# Binder design against a Rikenella peptidase S24/S26 domain protein

An exposed β-strand edge poses a double chemical problem: its backbone needs hydrogen-bond partners in register, while the side chains around it mix oily surface with charge. That is the site here, on the peptidase S24/S26A/S26B/S26C domain-containing protein from Rikenella, and the binder is a 70-residue miniprotein. All structures and binding effects below are computed, not measured.

Target: MTEKEKLKAYLQYKGISKNRFYTETGFSVGFLDSGRSLGADKVRIIINKFPDLSLEWLIMDEGEMIIEPRPEGVAYDMRPNISHLEEPESPYYVPTRIYTPAAGAADPTRRIPLYDFEAAAGLAPVFDGRTAPTGYLAIPELPRCDGAVKMRGDSMYPLLKAGDIVIYKQVHDCTNIIWGEMYLVSFSYDDEEYTTVKYLNRIEEKPDFARLVSYNAHHAPIEIPLTAIRALAIVKASVRFNTMG

Starting binder: SLSTINLDIEIDEDGKPDVDYRRKDEDGNETKLEVVEATLTKDPKTGKYIIRAKNADGEELEIEIDKFNQ

The predicted pose of the binder on its target:
């Protein structure tokens, strides 16, 4: 078995979904389905997030998949029977409910709400949870996301077209901006709120500002203070519908 | 850059969906996930459309929308 095949076997044994794995580690979607080996930096992150995974088994093919502290005798507290259909018991481990990795079915608990932000009078009411969804998306291997909206305007044309659905993860603190990435952004200027999709670029000489850049070259870049941002979310995915007719 | 997922869904004149599911990892490597079946249904009571698709591994995609891009 390759190192990545062993890692996938561990996740299946523990009932950890690929989506949860990507959320816990911060690795990109596709990491588990590409390549054969694990880099040292990746291994360090994995072992820190999943401390019962044996490094020796994963890398050296030695010993057991699961490492747990062996209790000295039975001095550990016998907790009430909350263990079910198990993983090996550990005195330091509160048992979880059994995951049955199911082939096939979309998991309704992983639904991403689809919103109409124009009906909600802007993006901020959507982010505040004061808007009812108009639909949902359940997409395999999607990283953790907070919602989706239909694209308006041509700022990112032809990369994104009007009517495309953009799927986003909210950014609650502007110190968490990953510069150069694509964002769904609402900002104020002269008592008007603007909502669009832009690349957010760093301005080294103006650290309290962001440069908003369109993919569509007909839109000139603009610079706004970070305090003008009313809602911000990183774009994680898109869905485009094309009807023949 | 960050990893992304892009779906291009083509609905033919018969209402049959063709789902193109692509994933790009953080290294820029693009993988097309093979979709082995896809369906479109419409709830006559609500008028909402539901697209379901399944890949070769049996993982399912489901999208509910009130209208397409027209």

At the start, binder I5, L7, I9 and I11 pair through their backbones with target K236 to M244. A second binder strand, carrying E62 and E64, pairs with target A138 and Y136. Changes always refer to the binder.

Round 1. Under P44->E + K45->D + K67->D, interaction with the target is predicted to be favoured. E44 only grazes target N19 and Y92, D45 makes no lasting contact, and position 67 loses its backbone hydrogen bond to target K150. The pose shifts, however, bringing binder D12, E13 and D14 to target S34, K4 and K42, respectively. That repositioning may explain the gain better than any new side chain. All three changes enter the working design.

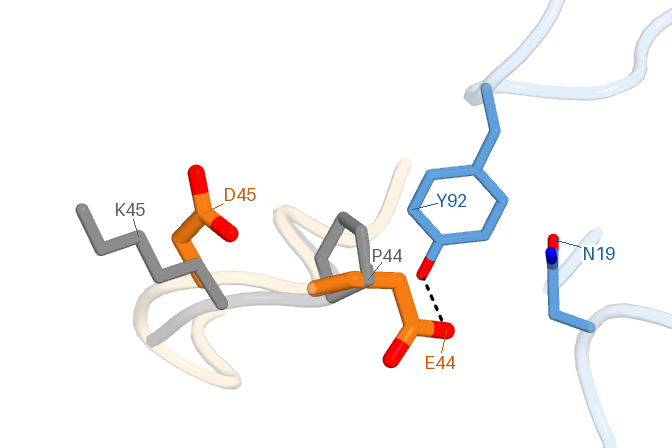
P44->E and K45->D near target N19 and Y92, with the old binder laid onto the new pose, old side chains gray, new ones orange and target residues blue. Dashes in these pictures mark polar contacts in a single prediction; only those that persist from model to model count as bonds in the text.

Round 2. D8->I + E10->L + L61->Y, compared with the working design, produces much looser predicted binding. I8 cannot make the hydrogen bond that D8 gives target N242. L10 packs there instead, and Y61 keeps its packing on target I139 and P140 while bonding to E141. The pose shifts and the new contacts of binder residues 12 to 14 disappear, which probably outweighs those additions. The set is dropped.

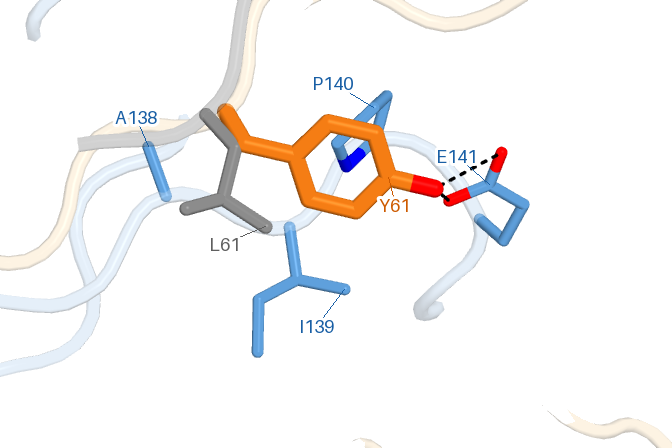
L61->Y beside target A138, I139, P140 and E141.

Round 3. If D12->Y + D14->G + E64->D were made, binding would be expected to suffer badly. The binder takes a different pose, with Y12 leaving target S34 to pack around M182 and V235 to S238. G14 forfeits the salt bridge to target K42, though D64 finds one with target R111. Y12 now pairs with target K236, formerly the partner of binder I5, suggesting that the original strand register is lost. Nothing is kept.

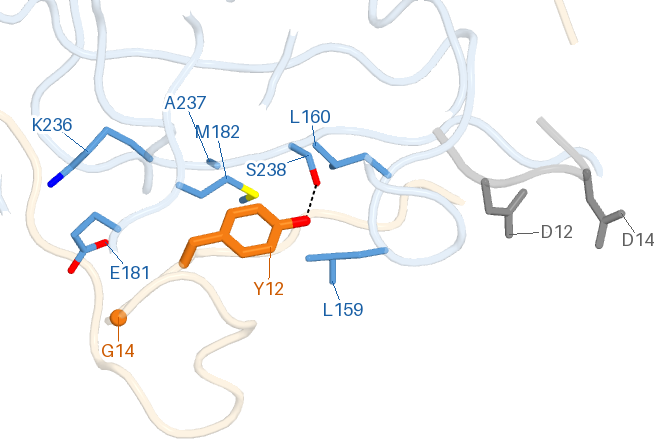
D12->Y and D14->G near target L159, M182 and K236 to S238, with the old binder laid onto the new pose.

Round 4. E13->R + L40->M + Y49->R + F68->M renders the binder less sticky toward the target in the model. R13 loses the backbone bond to target K4, M40 leaves target G30, and R49 loses tyrosine's hydrogen bond to target D33. M68 retains only target F241 from the D33, F241 and T243 surface that phenylalanine covers. With the pose shifting too, the loss cannot be assigned to one change. The working design stands.

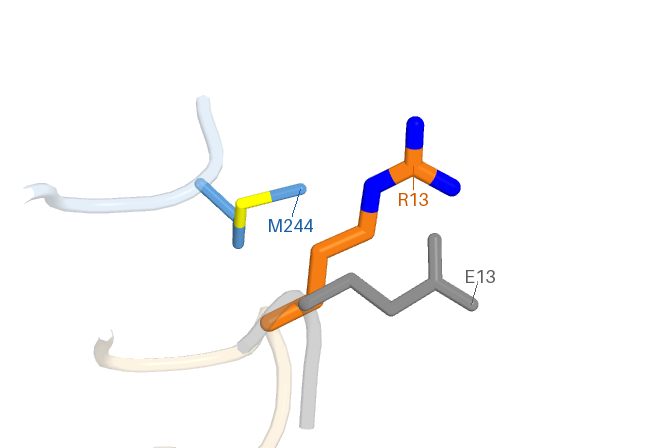
E13->R near target M244.

Round 5. Model output for Y21->K + D43->E + Q70->R: severely impaired binding. No reliable pose emerges, so only the old contacts offer clues. Y21 packs on target I139 and bonds to the P140 backbone, Q70 bonds to the target F241 backbone, and D43 has no stable partner. Trading a ring for a charge beside isoleucine is a plausible cause. The set is discarded.

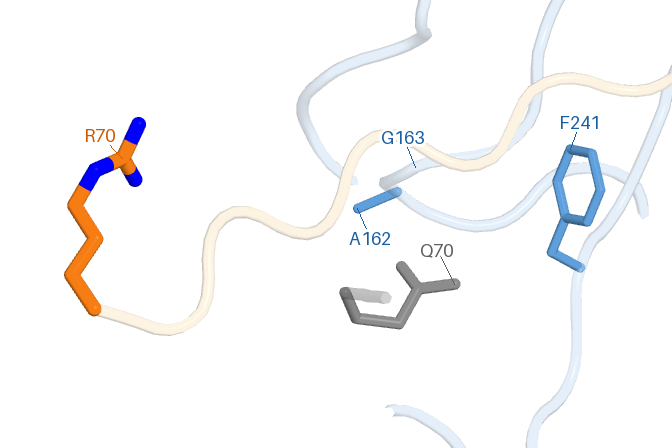
Q70->R near target A162, G163 and F241, with the variant laid onto the earlier pose.

Round 6. Under I5->L + E10->D + I11->D + D43->L, interaction is predicted to be strongly disfavoured, and the binder cannot be placed with confidence. I5 and I11 anchor the ends of the paired strand, packing on target L142 and A237 and on target S34 and T243, respectively. E10 and D43 contribute little. Leucine and especially aspartate favour strands less than isoleucine does, so the pairing may fray. None is retained.

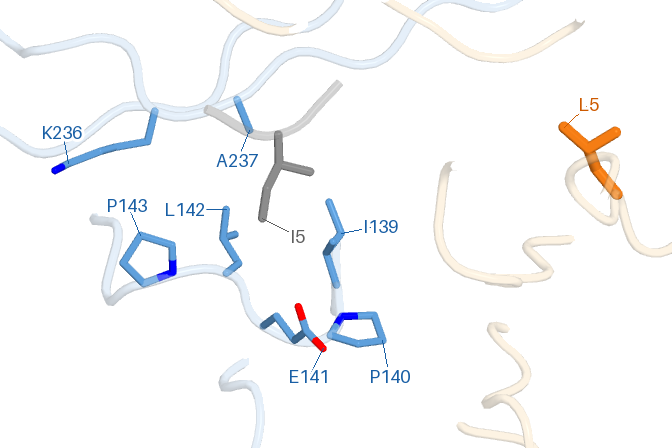
I5->L near target I139 to P143, K236 and A237, with the variant laid onto the earlier pose.

Round 7. N6->E + I51->V + E59->R, set against the working design, produces about equivalent predicted binding. R59 turns a like-charge encounter with target E141 into a salt bridge, and V51 still reaches target F241. E6 gives up the hydrogen bond to target S238. The effects may cancel, or each may be small. The working design is unchanged.

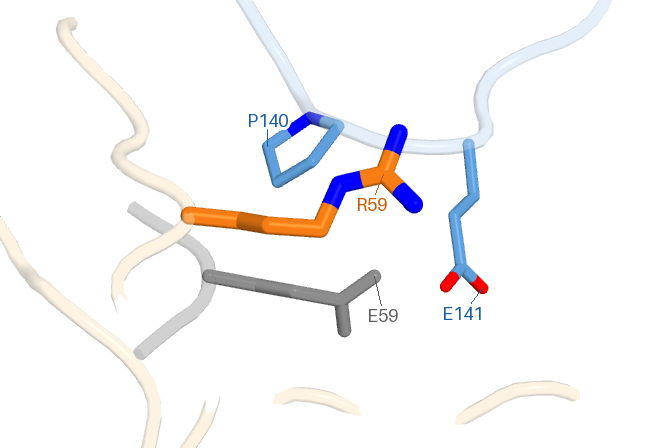
E59->R beside target P140 and E141.

Round 8. If L7->V + Y21->H + L61->G were made, predicted binding would be heavily compromised. No dependable pose is found. All three original side chains lie on target I139, with L7 also reaching V239 and L61 reaching P140. Smaller or more polar replacements probably strip the cover from this hydrophobic patch, and glycine may loosen its strand. The set is dropped.

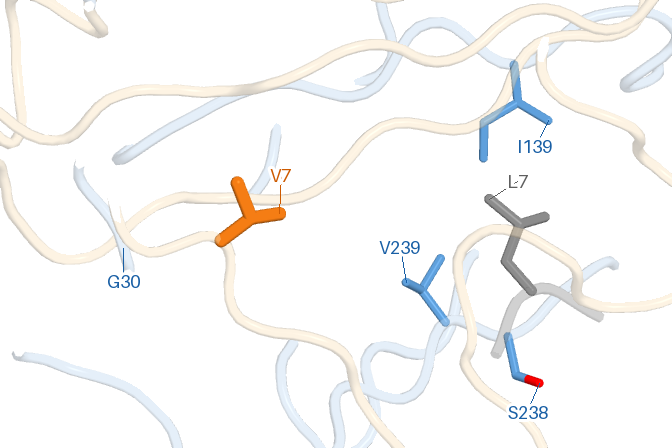
L7->V near target G30, I139, S238 and V239, with the variant laid onto the earlier pose.

Round 9. L2->V + K42->F + E62->V leaves the modelled binder about as sticky as before. V2 keeps target E181 but no longer reaches I178 or I234. F42 loses a backbone bond to target Y92 and only brushes its neighbours. V62 swaps a hydrogen bond to target Y136 for packing, preserving the pairing with A138. These positions appear fairly tolerant, but the changes are not carried forward.

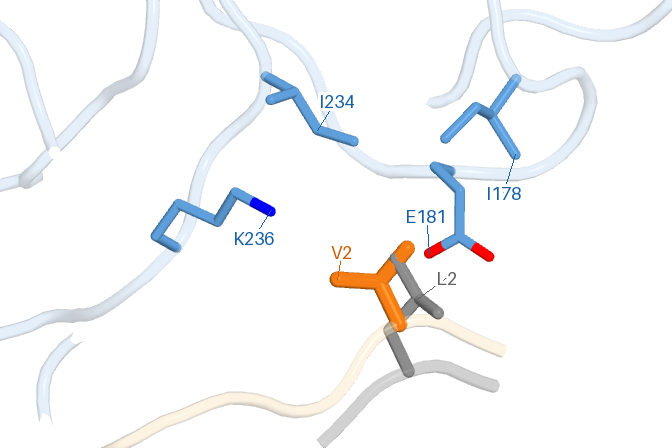
L2->V near target I178, E181, I234 and K236.

Round 10. Model output for N6->E + I9->M + G15->A: greatly impaired binding, without a trustworthy pose. N6->E also appears in the neutral set of round 7, so suspicion falls on the others. I9 packs on target V239 and F241 within the paired strand, where flexible methionine may fit poorly. G15 skims target S28, G30, F31 and S34, perhaps leaving no room for a methyl group. Nothing is kept.

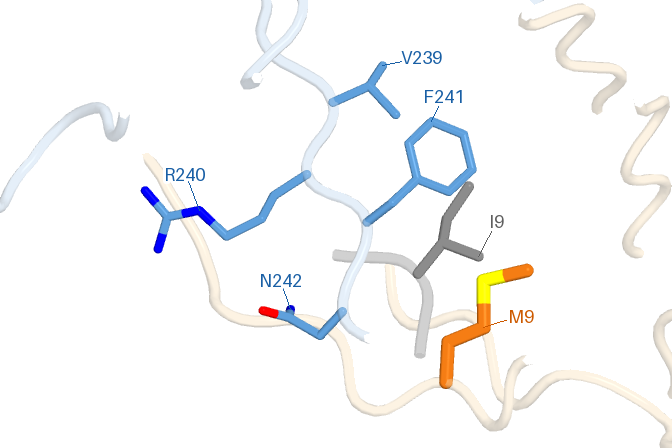
I9->M near target V239 to N242, with the variant laid onto the earlier pose.

Round 11. Under T4->F + K42->Y + D66->P, interaction is predicted to be favoured. Where threonine only grazes target K236, F4 spreads across target M182 and V235 to S238, a surface whose nonpolar parts suit a broad ring. Y42 moves from target V29 to K18, P66 stays marginal at target T134, and binder E44 and Y49 gain bonds to target S17 and K18. F4 is the likeliest contributor, though it is not tested alone. All three join the working design.

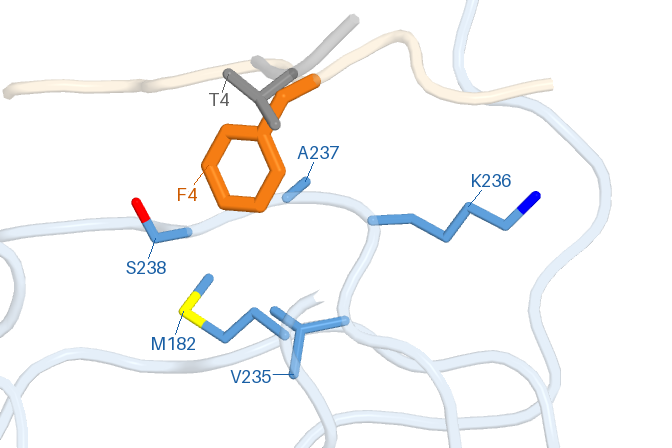
T4->F against target M182 and V235 to S238.

Round 12. F4->V + L7->M + D43->Y, compared with the working design, produces far looser predicted binding. V4 hardly reaches the surface the ring covers. Y43 loses a salt bridge to target R97, and binder R23 loses its own to target E141. M7 preserves leucine's contacts, so the missing ring and charge pairs are the more evident costs. The set is discarded.

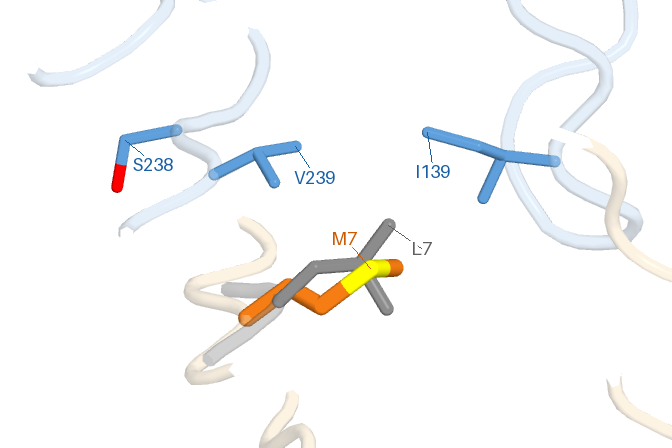
L7->M beside target I139, S238 and V239.

Round 13. If F4->M + D43->E + F68->Y were made, modelled binding would be sharply compromised. M4 holds only target V235 and A237, and E43 fails to keep the bridge to target R97. Y68 gains hydrogen bonds to target G30 and S34 but leaves F241. Polar additions apparently do not repay the lost packing and salt bridge. The working design stands.

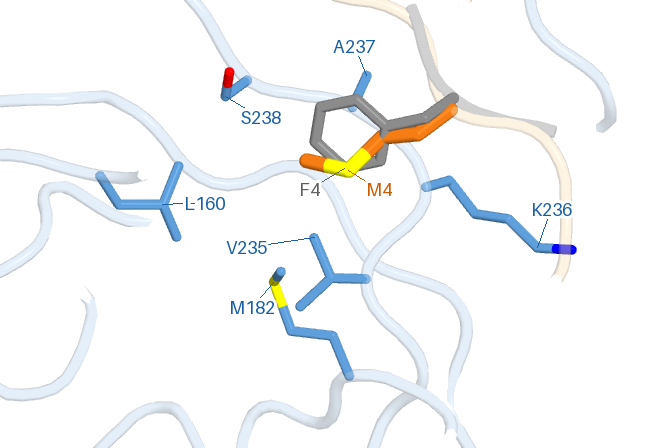
F4->M near target L160, M182 and V235 to S238.

Round 14. N6->T + E59->T + L61->V + E62->V renders the binder stickier in the prediction. T59 stays on target P140 without repelling E141, V61 moves from P140 to I139, and V62 keeps pairing with target A138. T6 loses the bond to target S238. The contacts alone explain little, since round 7 also removes that repulsion without a net gain. All four new residues are β-branched and may stabilize the pairing strands. They enter the working design.

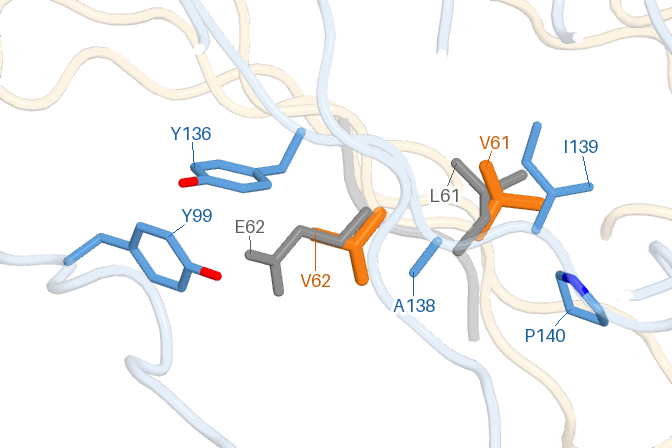
E62->V and L61->V near target Y99, Y136 and A138 to P140.

Round 15. Model output for F4->A + D8->N + D12->V: impaired binding. A4 keeps only a glancing contact with target K236, N8 settles on target R240, and V12 loses the backbone bond to target S34. The pose shifts, breaking the bonds of binder E13 and E44 to target K4 and S17. Losing the ring again probably contributes, though this decline is smaller than with valine or methionine, so companion changes likely matter too. The set is dropped.

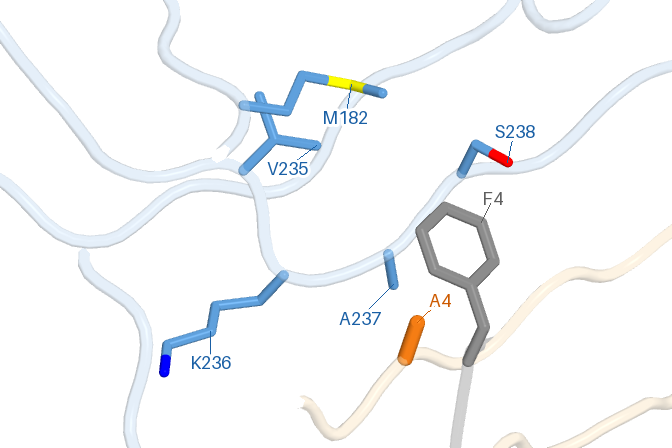
F4->A near target M182 and V235 to S238.

The best design is that of round 14, which also carries the changes of rounds 1 and 11. Its modelled interface is confident, and it is predicted to bind far better than the start.

Final binder: SLSFITLDIEIDEDGKPDVDYRRKDEDGNETKLEVVEATLTYDEDTGKYIIRAKNADGTEVVIEIPDFNQ

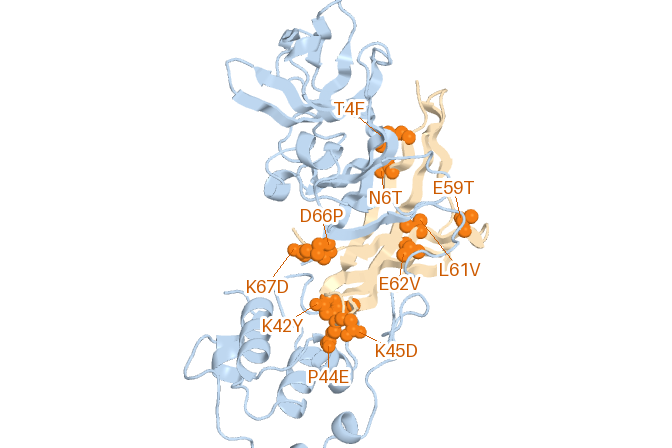
The final complex, with the target pale blue, the binder pale orange and side chains that differ from the start as orange spheres.

For this target, the predictions favour a binder that pairs with both strand edges, K236 to M244 and Y136 to A138. Binder I5, L7, I9 and I11 carry the main pairing and suit hydrophobic, strand-forming side chains, while threonine and valine suit positions 59, 61 and 62. Phenylalanine at binder position 4 covers the surface around target M182, and binder I51, I65 and F68 cover target F241. At the rim, the favoured design pairs binder R23 with target E141 and binder Y49 with target K18 and D33.

Since every change comes in a group, the cautions are inferences. The predictions argue against replacing binder F4, F68 or Y21, putting aspartate at 11 or glycine at 61, enlarging G15, or disturbing residues 12 to 14. They give no reason to trade packing or strand register for an extra polar contact.